The target is an acyl carrier protein from Streptomyces.

Target sequence: MAVFDPSALLALPHDVSVLRALDVGVRAQILESRLCRTLGRALGVPPAHRIPADRPLRVLGVDSLLALHLKQQLERALRVRTVAHDQLREATLAQLAALLAEEVARPQEAAAAGVAGR

Starting nanobody, numbered sequentially along its chain: EVQLQASGGGLVQAGGSLRLSCAASGRTLDTYNMAWFRQAPGKEREFVTAILAFGGKTSYTDSVKGRFTISRDNAKNTVYLEMNSLKPEDTAVYYCATLRGLRDDDEFTESDMRYWGQGTQVTVSS

The two are predicted to dock like this:
């Protein structure tokens, strides 16, 4: 299994501040595209094959350990809170991208509270 | 921006039933946790029930378990609250709201919510 690297979501000059400046719909499209590519690499899918964005992550082969890793890396890279890893497995990549597109624009204290854990 | 409109309230006898609706506009609800709160006269707004965005997990405050059912229809961008076996103590203004953040808690507070609908009055007579 390839190591999930959410910094590929920001490998182009799309840091968090650039994402915040975009329309939320455009932001979601960019995040969805990056998530599909990043998860495809993590699951060993060849680059010519696109992971479907309309199926739950658990159906795509994301188990609990991979979901937890994905959650932690996304929260770190985008400075956001995201859903509990069990709920993450029930989301589609399109849903996750739409949610993250909104969360990127939220205040910093809400994001910090989401990752505190204790 | 999400705009929520709650409807379906009314006057009903104890033991009766009502169905509340919460229709959304501005954005789809498919990535939002949704909740119902209620406020009885002279009391603070309290949590009633929630349905999570992913997987459809639901939670209920103890006083309504077994009597109330929350559901959602993402195609209609609407959340429902079926209220059965109504009691006079269920009399309140009912509000729907989106849950702030990405939590899976069993119960949420008023400060967790991002957007609020206008309330709909439910009155249960003896």
């Amino acid at each position: 299994m390839a190591v999930f690297d959410p910094s590929a979501l920001l490998a182009l000059p799309h840091d968090v501040s650039v994402l915040r400046a975009l329309d939320v719909g455009v932001r979601a499209q960019i995040l969805e595209s990056r998530l599909c590519r990043t998860l495809g690499r993590a699951l060993g899918v060849p680059p010519a094959h696109r992971i479907p964005a309309d199926r739950p992550l658990r159906v795509l082969g994301v188990d609990s350990l991979l979901a937890l890793h994905l959650k932690q890396q996304l929260e770190r890279a985008l400075r956001v809170r995201t859903v509990a890893h069990d709920q993450l497995r029930e989301a589609t990549l399109a849903q996750l991208a739409a949610l993250l597109a909104e969360e990127v624009a939220r205040p910093q204290e809400a994001a910090a509270a989401g990752v505190a854990g204790r | 921006e999400v705009q929520l409109q709650a409807s379906g309230g009314g006057l009903v006898q104890a033991g009766g039933s009502l169905r509340l609706s919460c229709a959304a506009s501005g954005r789809t609800l498919d990535t939002y946790n949704m909740a119902w709160f209620r406020q009885a006269p002279g009391k603070e707004r309290e949590f009633v029930t929630a349905i999570l965005a992913f997987g459809g997990k639901t939670s209920y405050t103890d006083s309504v378990k077994g009597r109330f059912t929350i559901s959602r229809d993402n195609a209609k961008n609407t959340v429902y609250l079926e209220m059965n076996s109504l009691k006079p103590e269920d009399t309140a203004v009912y509000y729907c709201a989106t849950l702030r953040g990405l939590r899976d808690d069993d119960e949420f507070t008023e400060s967790d919510m991002r957007y609020w609908g206008q309330g709909t009055q439910v009155t249960v007579s003896s």

All structures and binding outcomes here come from computed predictions, not from measurements.

Trial 1 applies G55S, L102I and R114Y to the starting design, and the set is expected to hurt. The binder's Leu102, in CDR3, originally lies against target Arg81, Thr82, Val83, Leu99 and Glu103. Isoleucine branches nearer the backbone and may fit there less well, but the variant cannot be placed reliably on the target, so the cause stays open.

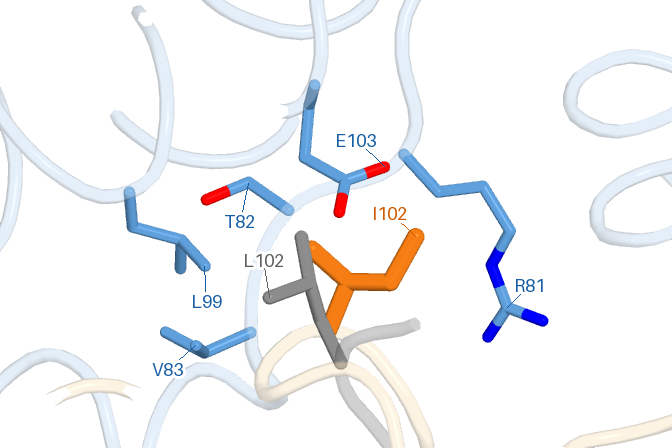
L102I beside target Arg81, Thr82, Val83, Leu99 and Glu103, with the old side chain gray, the new one orange and the target's residues blue. Dashes in these pictures mark polar contacts in a single prediction; the text follows the consensus of the predictions, so the two can differ.

Trial 2 combines R27E, L52I and G55L, which are expected to hurt badly. The binder's Arg27, in CDR1, forms a salt bridge with target Glu102, and glutamate would turn that attraction into repulsion. The two CDR2 edits also reshape the surface facing target Gln87 and Glu90. No dependable model of the complex emerges to separate these effects.

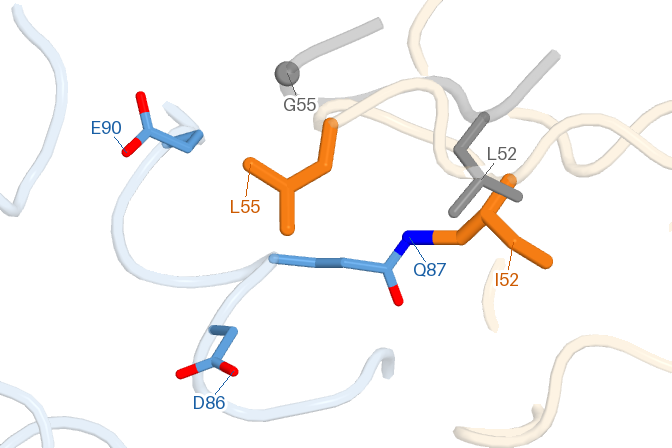
G55L and L52I near target Asp86, Gln87 and Glu90.

In trial 3, Y32F, L52N and L99A are expected to hurt. Phenylalanine lacks the hydroxyl through which binder Tyr32 can hydrogen-bond to target Glu102, and asparagine offers target Gln87 less nonpolar surface than leucine. The binder's Leu99 has no lasting target contact. With the variant's placement uncertain, any explanation is tentative. The starting design remains the running best.

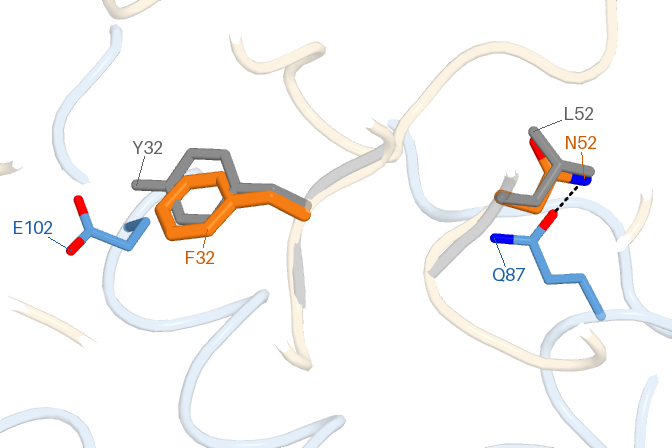
L52N and Y32F with target Gln87 and Glu102.

Trial 4 makes T31I, L99G and R103D, a combination expected to help. In CDR1, Ile31 keeps threonine's contacts with target Gln95 and Leu99 and adds Ala98, suggesting that a larger nonpolar group suits this helix face. Binder Gly99 stays off the target, while Asp103 grazes target Val83 and Ala84. The nanobody shifts, and its Tyr32 gains a hydrogen bond to target Glu103. No edit can be credited alone, and all three enter the running best.

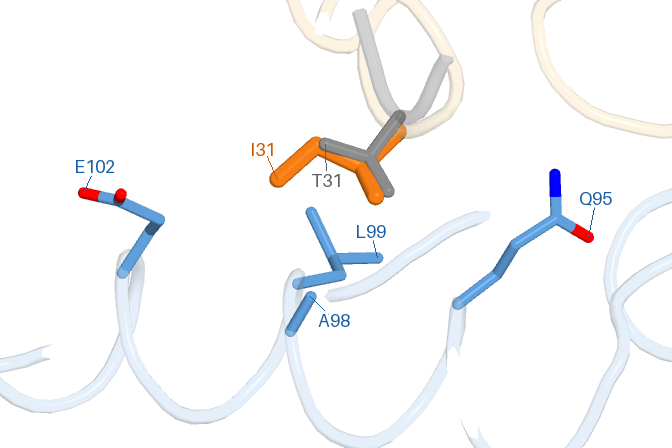
T31I beside target Gln95, Ala98, Leu99 and Glu102.

F54S and Y115F, in trial 5, are expected to hurt severely. In the running best, Phe54 of CDR2 rests against target Val83, Gln87, Glu90, Ala91, Gln95 and Leu99, a patch that serine is probably too small and polar to cover. Y115F also removes the hydroxyl from a residue that hydrogen-bonds to target Arg106. The variant has no convincing bound arrangement.

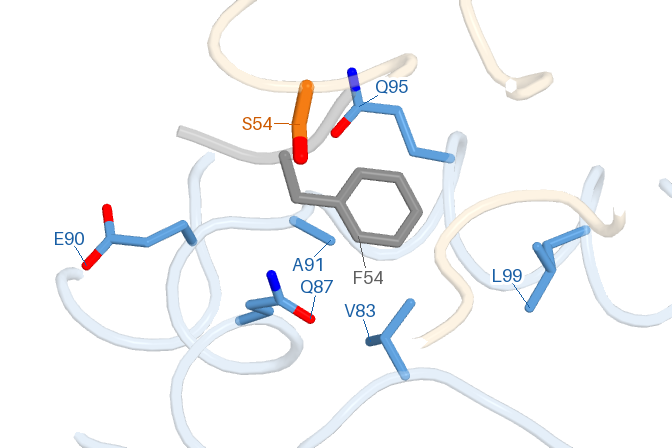
F54S among target Val83, Gln87, Glu90, Ala91, Gln95 and Leu99.

Trial 6 brings F54L, D104F and R114K, and it too is expected to hurt greatly. Leucine keeps binder position 54 nonpolar but lacks the broad ring. D104F adds bulk near target Ala84, and R114K leaves a positive charge by target Arg106. Losing the ring is a plausible cause, though the new complex is too uncertain to inspect.

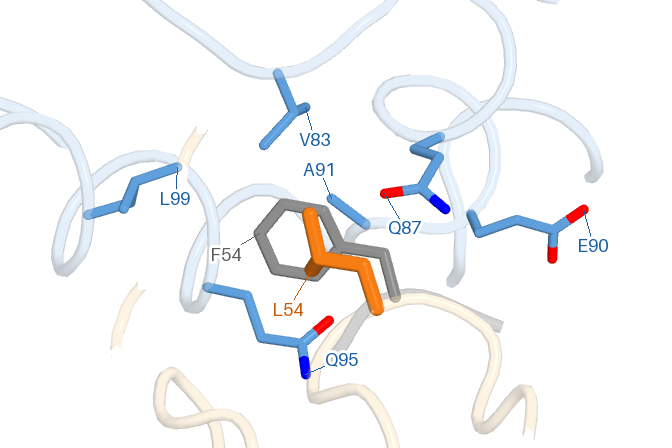
F54L among target Val83, Gln87, Glu90, Ala91, Gln95 and Leu99.

For trial 7 the edits are F54I, G55W and Y115E, expected to hurt by a wide margin. The binder shifts, and its Ile54 retains only target Glu90, Ala91 and Leu99. Binder Trp55 meets target Gln87 and Glu90, while Glu115 loses tyrosine's hydrogen bond to target Arg106. A ring next door apparently does not make up for these losses. The trial 4 design stays.

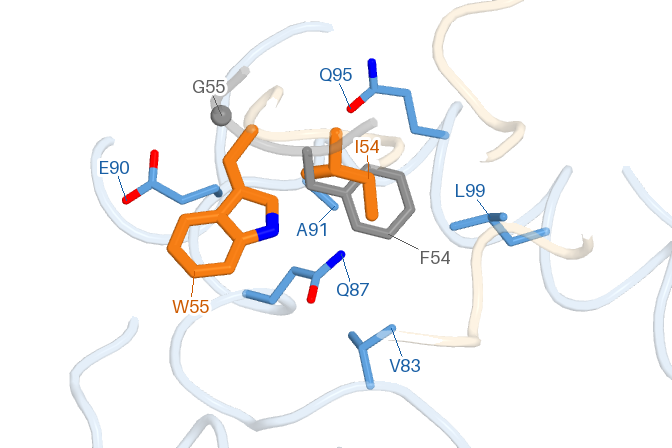
F54I and G55W with target Val83, Gln87, Glu90, Ala91, Gln95 and Leu99.

Trial 8 pairs G101Q with R114E, both in CDR3, and the pair is expected to help. Binder Arg114 holds a like charge against target Arg106, whereas Glu114 forms a salt bridge with it. Where glycine has no stable contact, Gln101 makes a backbone-to-backbone hydrogen bond with target Ala84 and also bonds to target Gln87. Either edit could account for the gain, and both are carried forward.

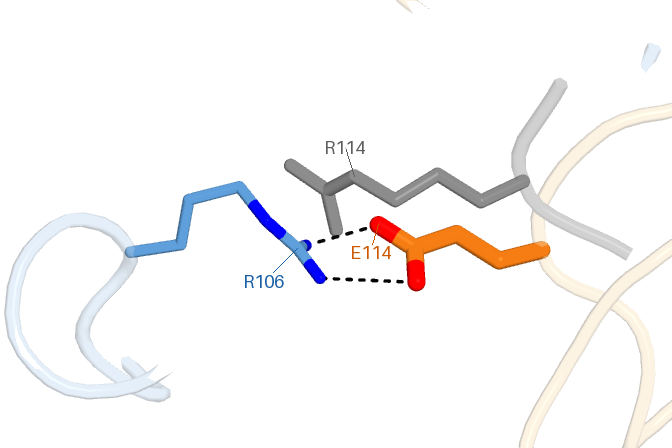
R114E beside target Arg106.

With L102F, D106E and E107Y, trial 9 is expected to hurt. Binder Phe102 adds target Thr82 to leucine's contact with Arg81, and the other edited residues stay off the target. However, binder Arg100 loses its hydrogen bonds to the backbone of target Arg81 and Thr82, which may outweigh the added packing.

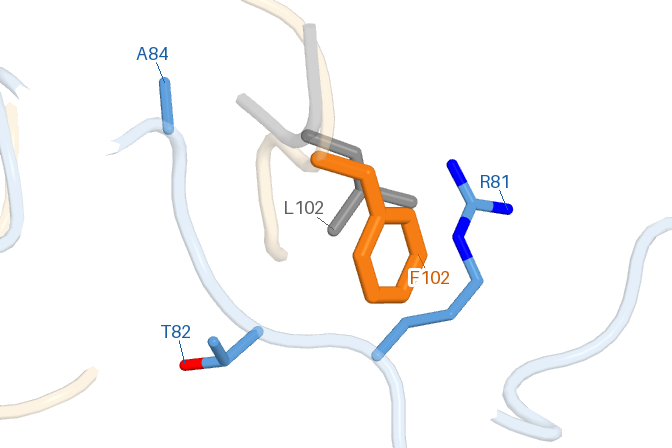
L102F near target Arg81, Thr82 and Ala84.

Trial 10 introduces L52K, Q101G and E114R, which are expected to hurt. The two reversions remove binder Gln101's hydrogen bonds and again put a positive charge against target Arg106. Binder Lys52 only brushes target Gln87, where leucine sits closely, and binder Asp104 loses its bonds to target His85. This agrees with trial 8, although L52K may share the blame.

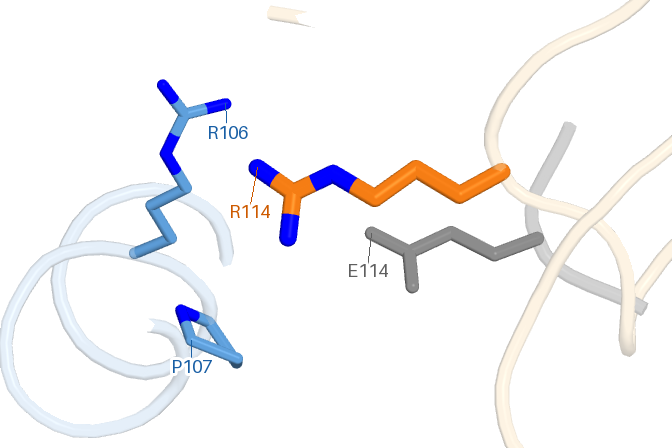
E114R beside target Arg106 and Pro107.

Q101G, D106E and E114Q make up trial 11 and are likewise expected to hurt. Neutral Gln114 on the binder cannot keep the salt bridge to target Arg106, and Gly101 gives up the bonds to target Ala84 and Gln87. Binder Arg100 also releases the target loop from Arg81 to Val83, perhaps because glycine loosens CDR3.

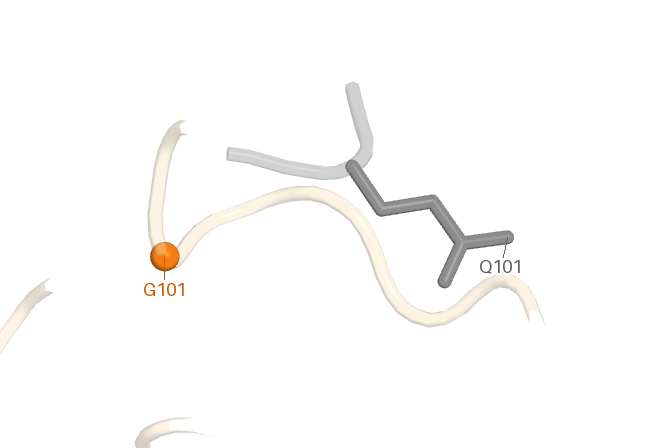
Q101G, with the old binder laid onto the new pose and no target residue near enough to draw.

Trial 12 tests Y32F, Q101G and D103R; together they are expected to hurt. Each removes a polar link. Binder position 32 loses its hydrogen bond to target Glu103, and position 101 its bonds to target Ala84 and Gln87. Binder Asp103, which in the running best forms a salt bridge with target Arg81, becomes an arginine with no lasting contact. The trial 8 design stands.

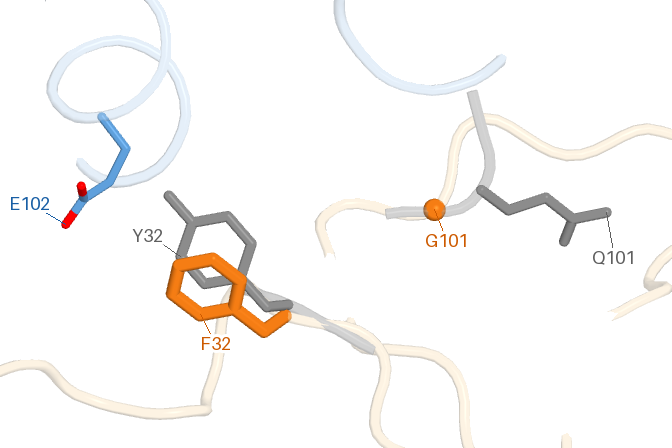
Q101G and Y32F with target Glu102, the old binder laid onto the new pose.

In trial 13, L29I, L102F and M113F are expected to help. Binder Phe102 again reaches target Thr82 as well as Arg81, while positions 29 and 113 stay off the target. Binder Asp104 gains a hydrogen bond to the backbone of target Asp86, although binder Arg27 loses its salt bridge and Phe54 some packing. Since L102F also appears in trial 9, its companions seem to matter, possibly by shaping the loops. All three edits join the running best.

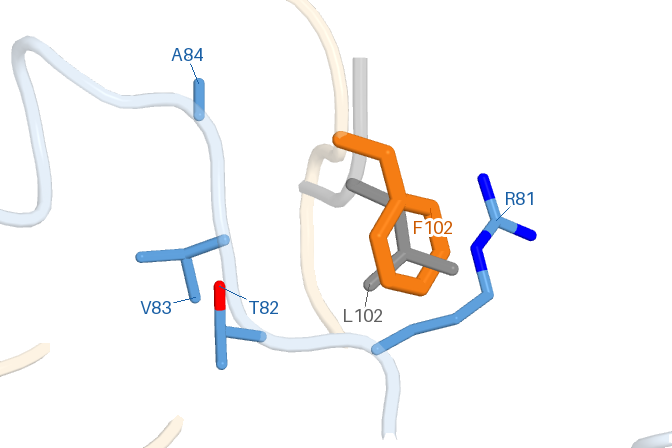
L102F with target Arg81, Thr82, Val83 and Ala84.

Trial 14 makes F102M and Y115E, which are expected to hurt substantially. Binder Met102 keeps the ring's partners, target Arg81 and Thr82, and position 115 has no stable contact before or after, so the edited residues' contacts do not explain the result. The harm may be indirect: binder Tyr32 parts from target Leu99 and Glu103, and binder Asn33 from target Gln87.

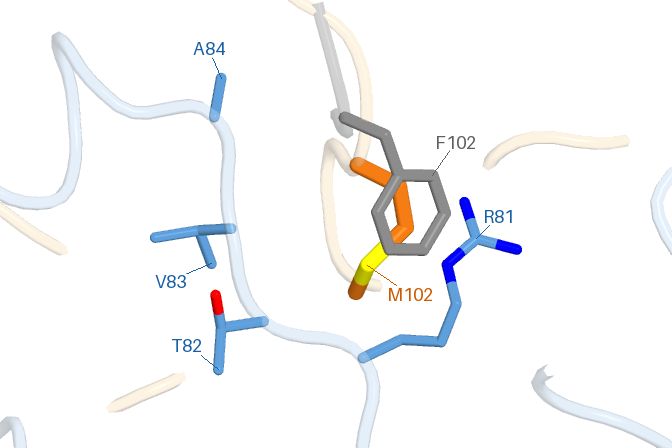
F102M with target Arg81, Thr82, Val83 and Ala84.

R27S, N33L and L52W, in trial 15, are expected to hurt heavily. Binder Ser27 trades arginine's like-charge encounter with target Arg106 for contact with Glu102, and binder Trp52 lies more fully against target Gln87. But leucine cannot keep binder Asn33's hydrogen bond to that glutamine. The nanobody moves, and its Ile31 leaves target Gln95, Ala98 and Leu99, probably adding to the cost.

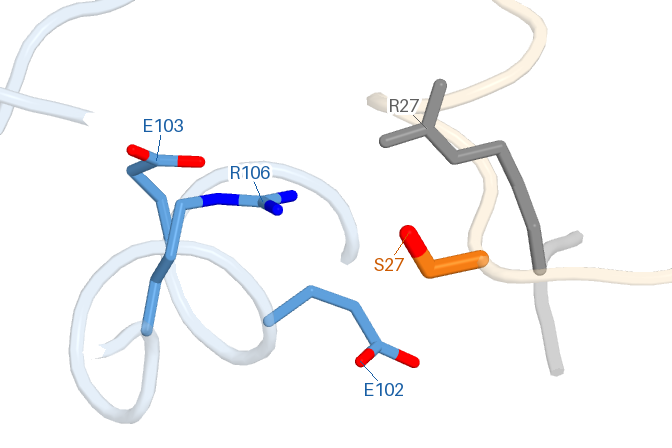
R27S near target Glu102, Glu103 and Arg106.

The overall best is the trial 13 design, predicted to bind far better than the start. It carries L29I, T31I, L99G, G101Q, L102F, R103D, M113F and R114E.

Its sequence: EVQLQASGGGLVQAGGSLRLSCAASGRTIDIYNMAWFRQAPGKEREFVTAILAFGGKTSYTDSVKGRFTISRDNAKNTVYLEMNSLKPEDTAVYYCATGRQFDDDDEFTESDFEYWGQGTQVTVSS

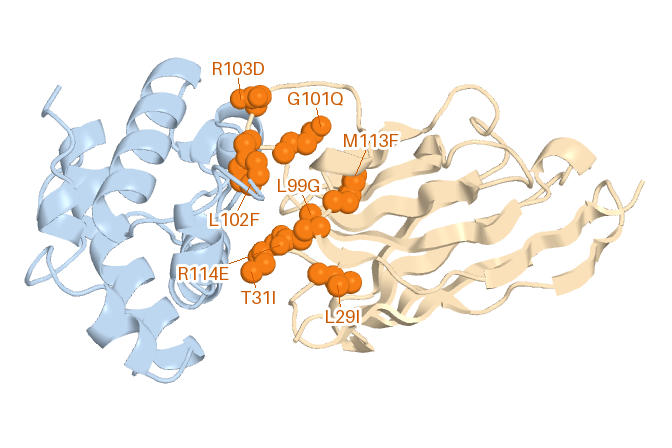
The whole final complex, with the target pale blue, the binder pale orange and side chains that differ from the start as orange spheres.

Because edits always come in groups, preferences at single positions are inferences. For packing, the predictions favor nonpolar Ile31 on the target helix bearing Gln95, Ala98 and Leu99, and aromatic Phe54 against target Gln87, Glu90, Ala91 and Gln95. Nearby, they favor hydrogen-bonding side chains: binder Tyr32 for target Glu103, and binder Asn33 for target Gln87.

In CDR3, they favor polar links along the target from Arg81 to Asp86. Binder Arg100 bonds to the backbone of target Arg81 and Thr82 and pairs with target Glu103, Gln101 bonds backbone to backbone with target Ala84, and Asp104 engages target His85 and Asp86. Binder Phe102 supplies packing, and acidic Glu114 complements target Arg106. The predictions disfavor designs that remove the ring at binder position 54, restore glycine at 101 or a positive charge at 114, or strip the polar groups from 32 and 33. Even residues with no direct contact, such as binder Tyr115, should not be assumed free to change.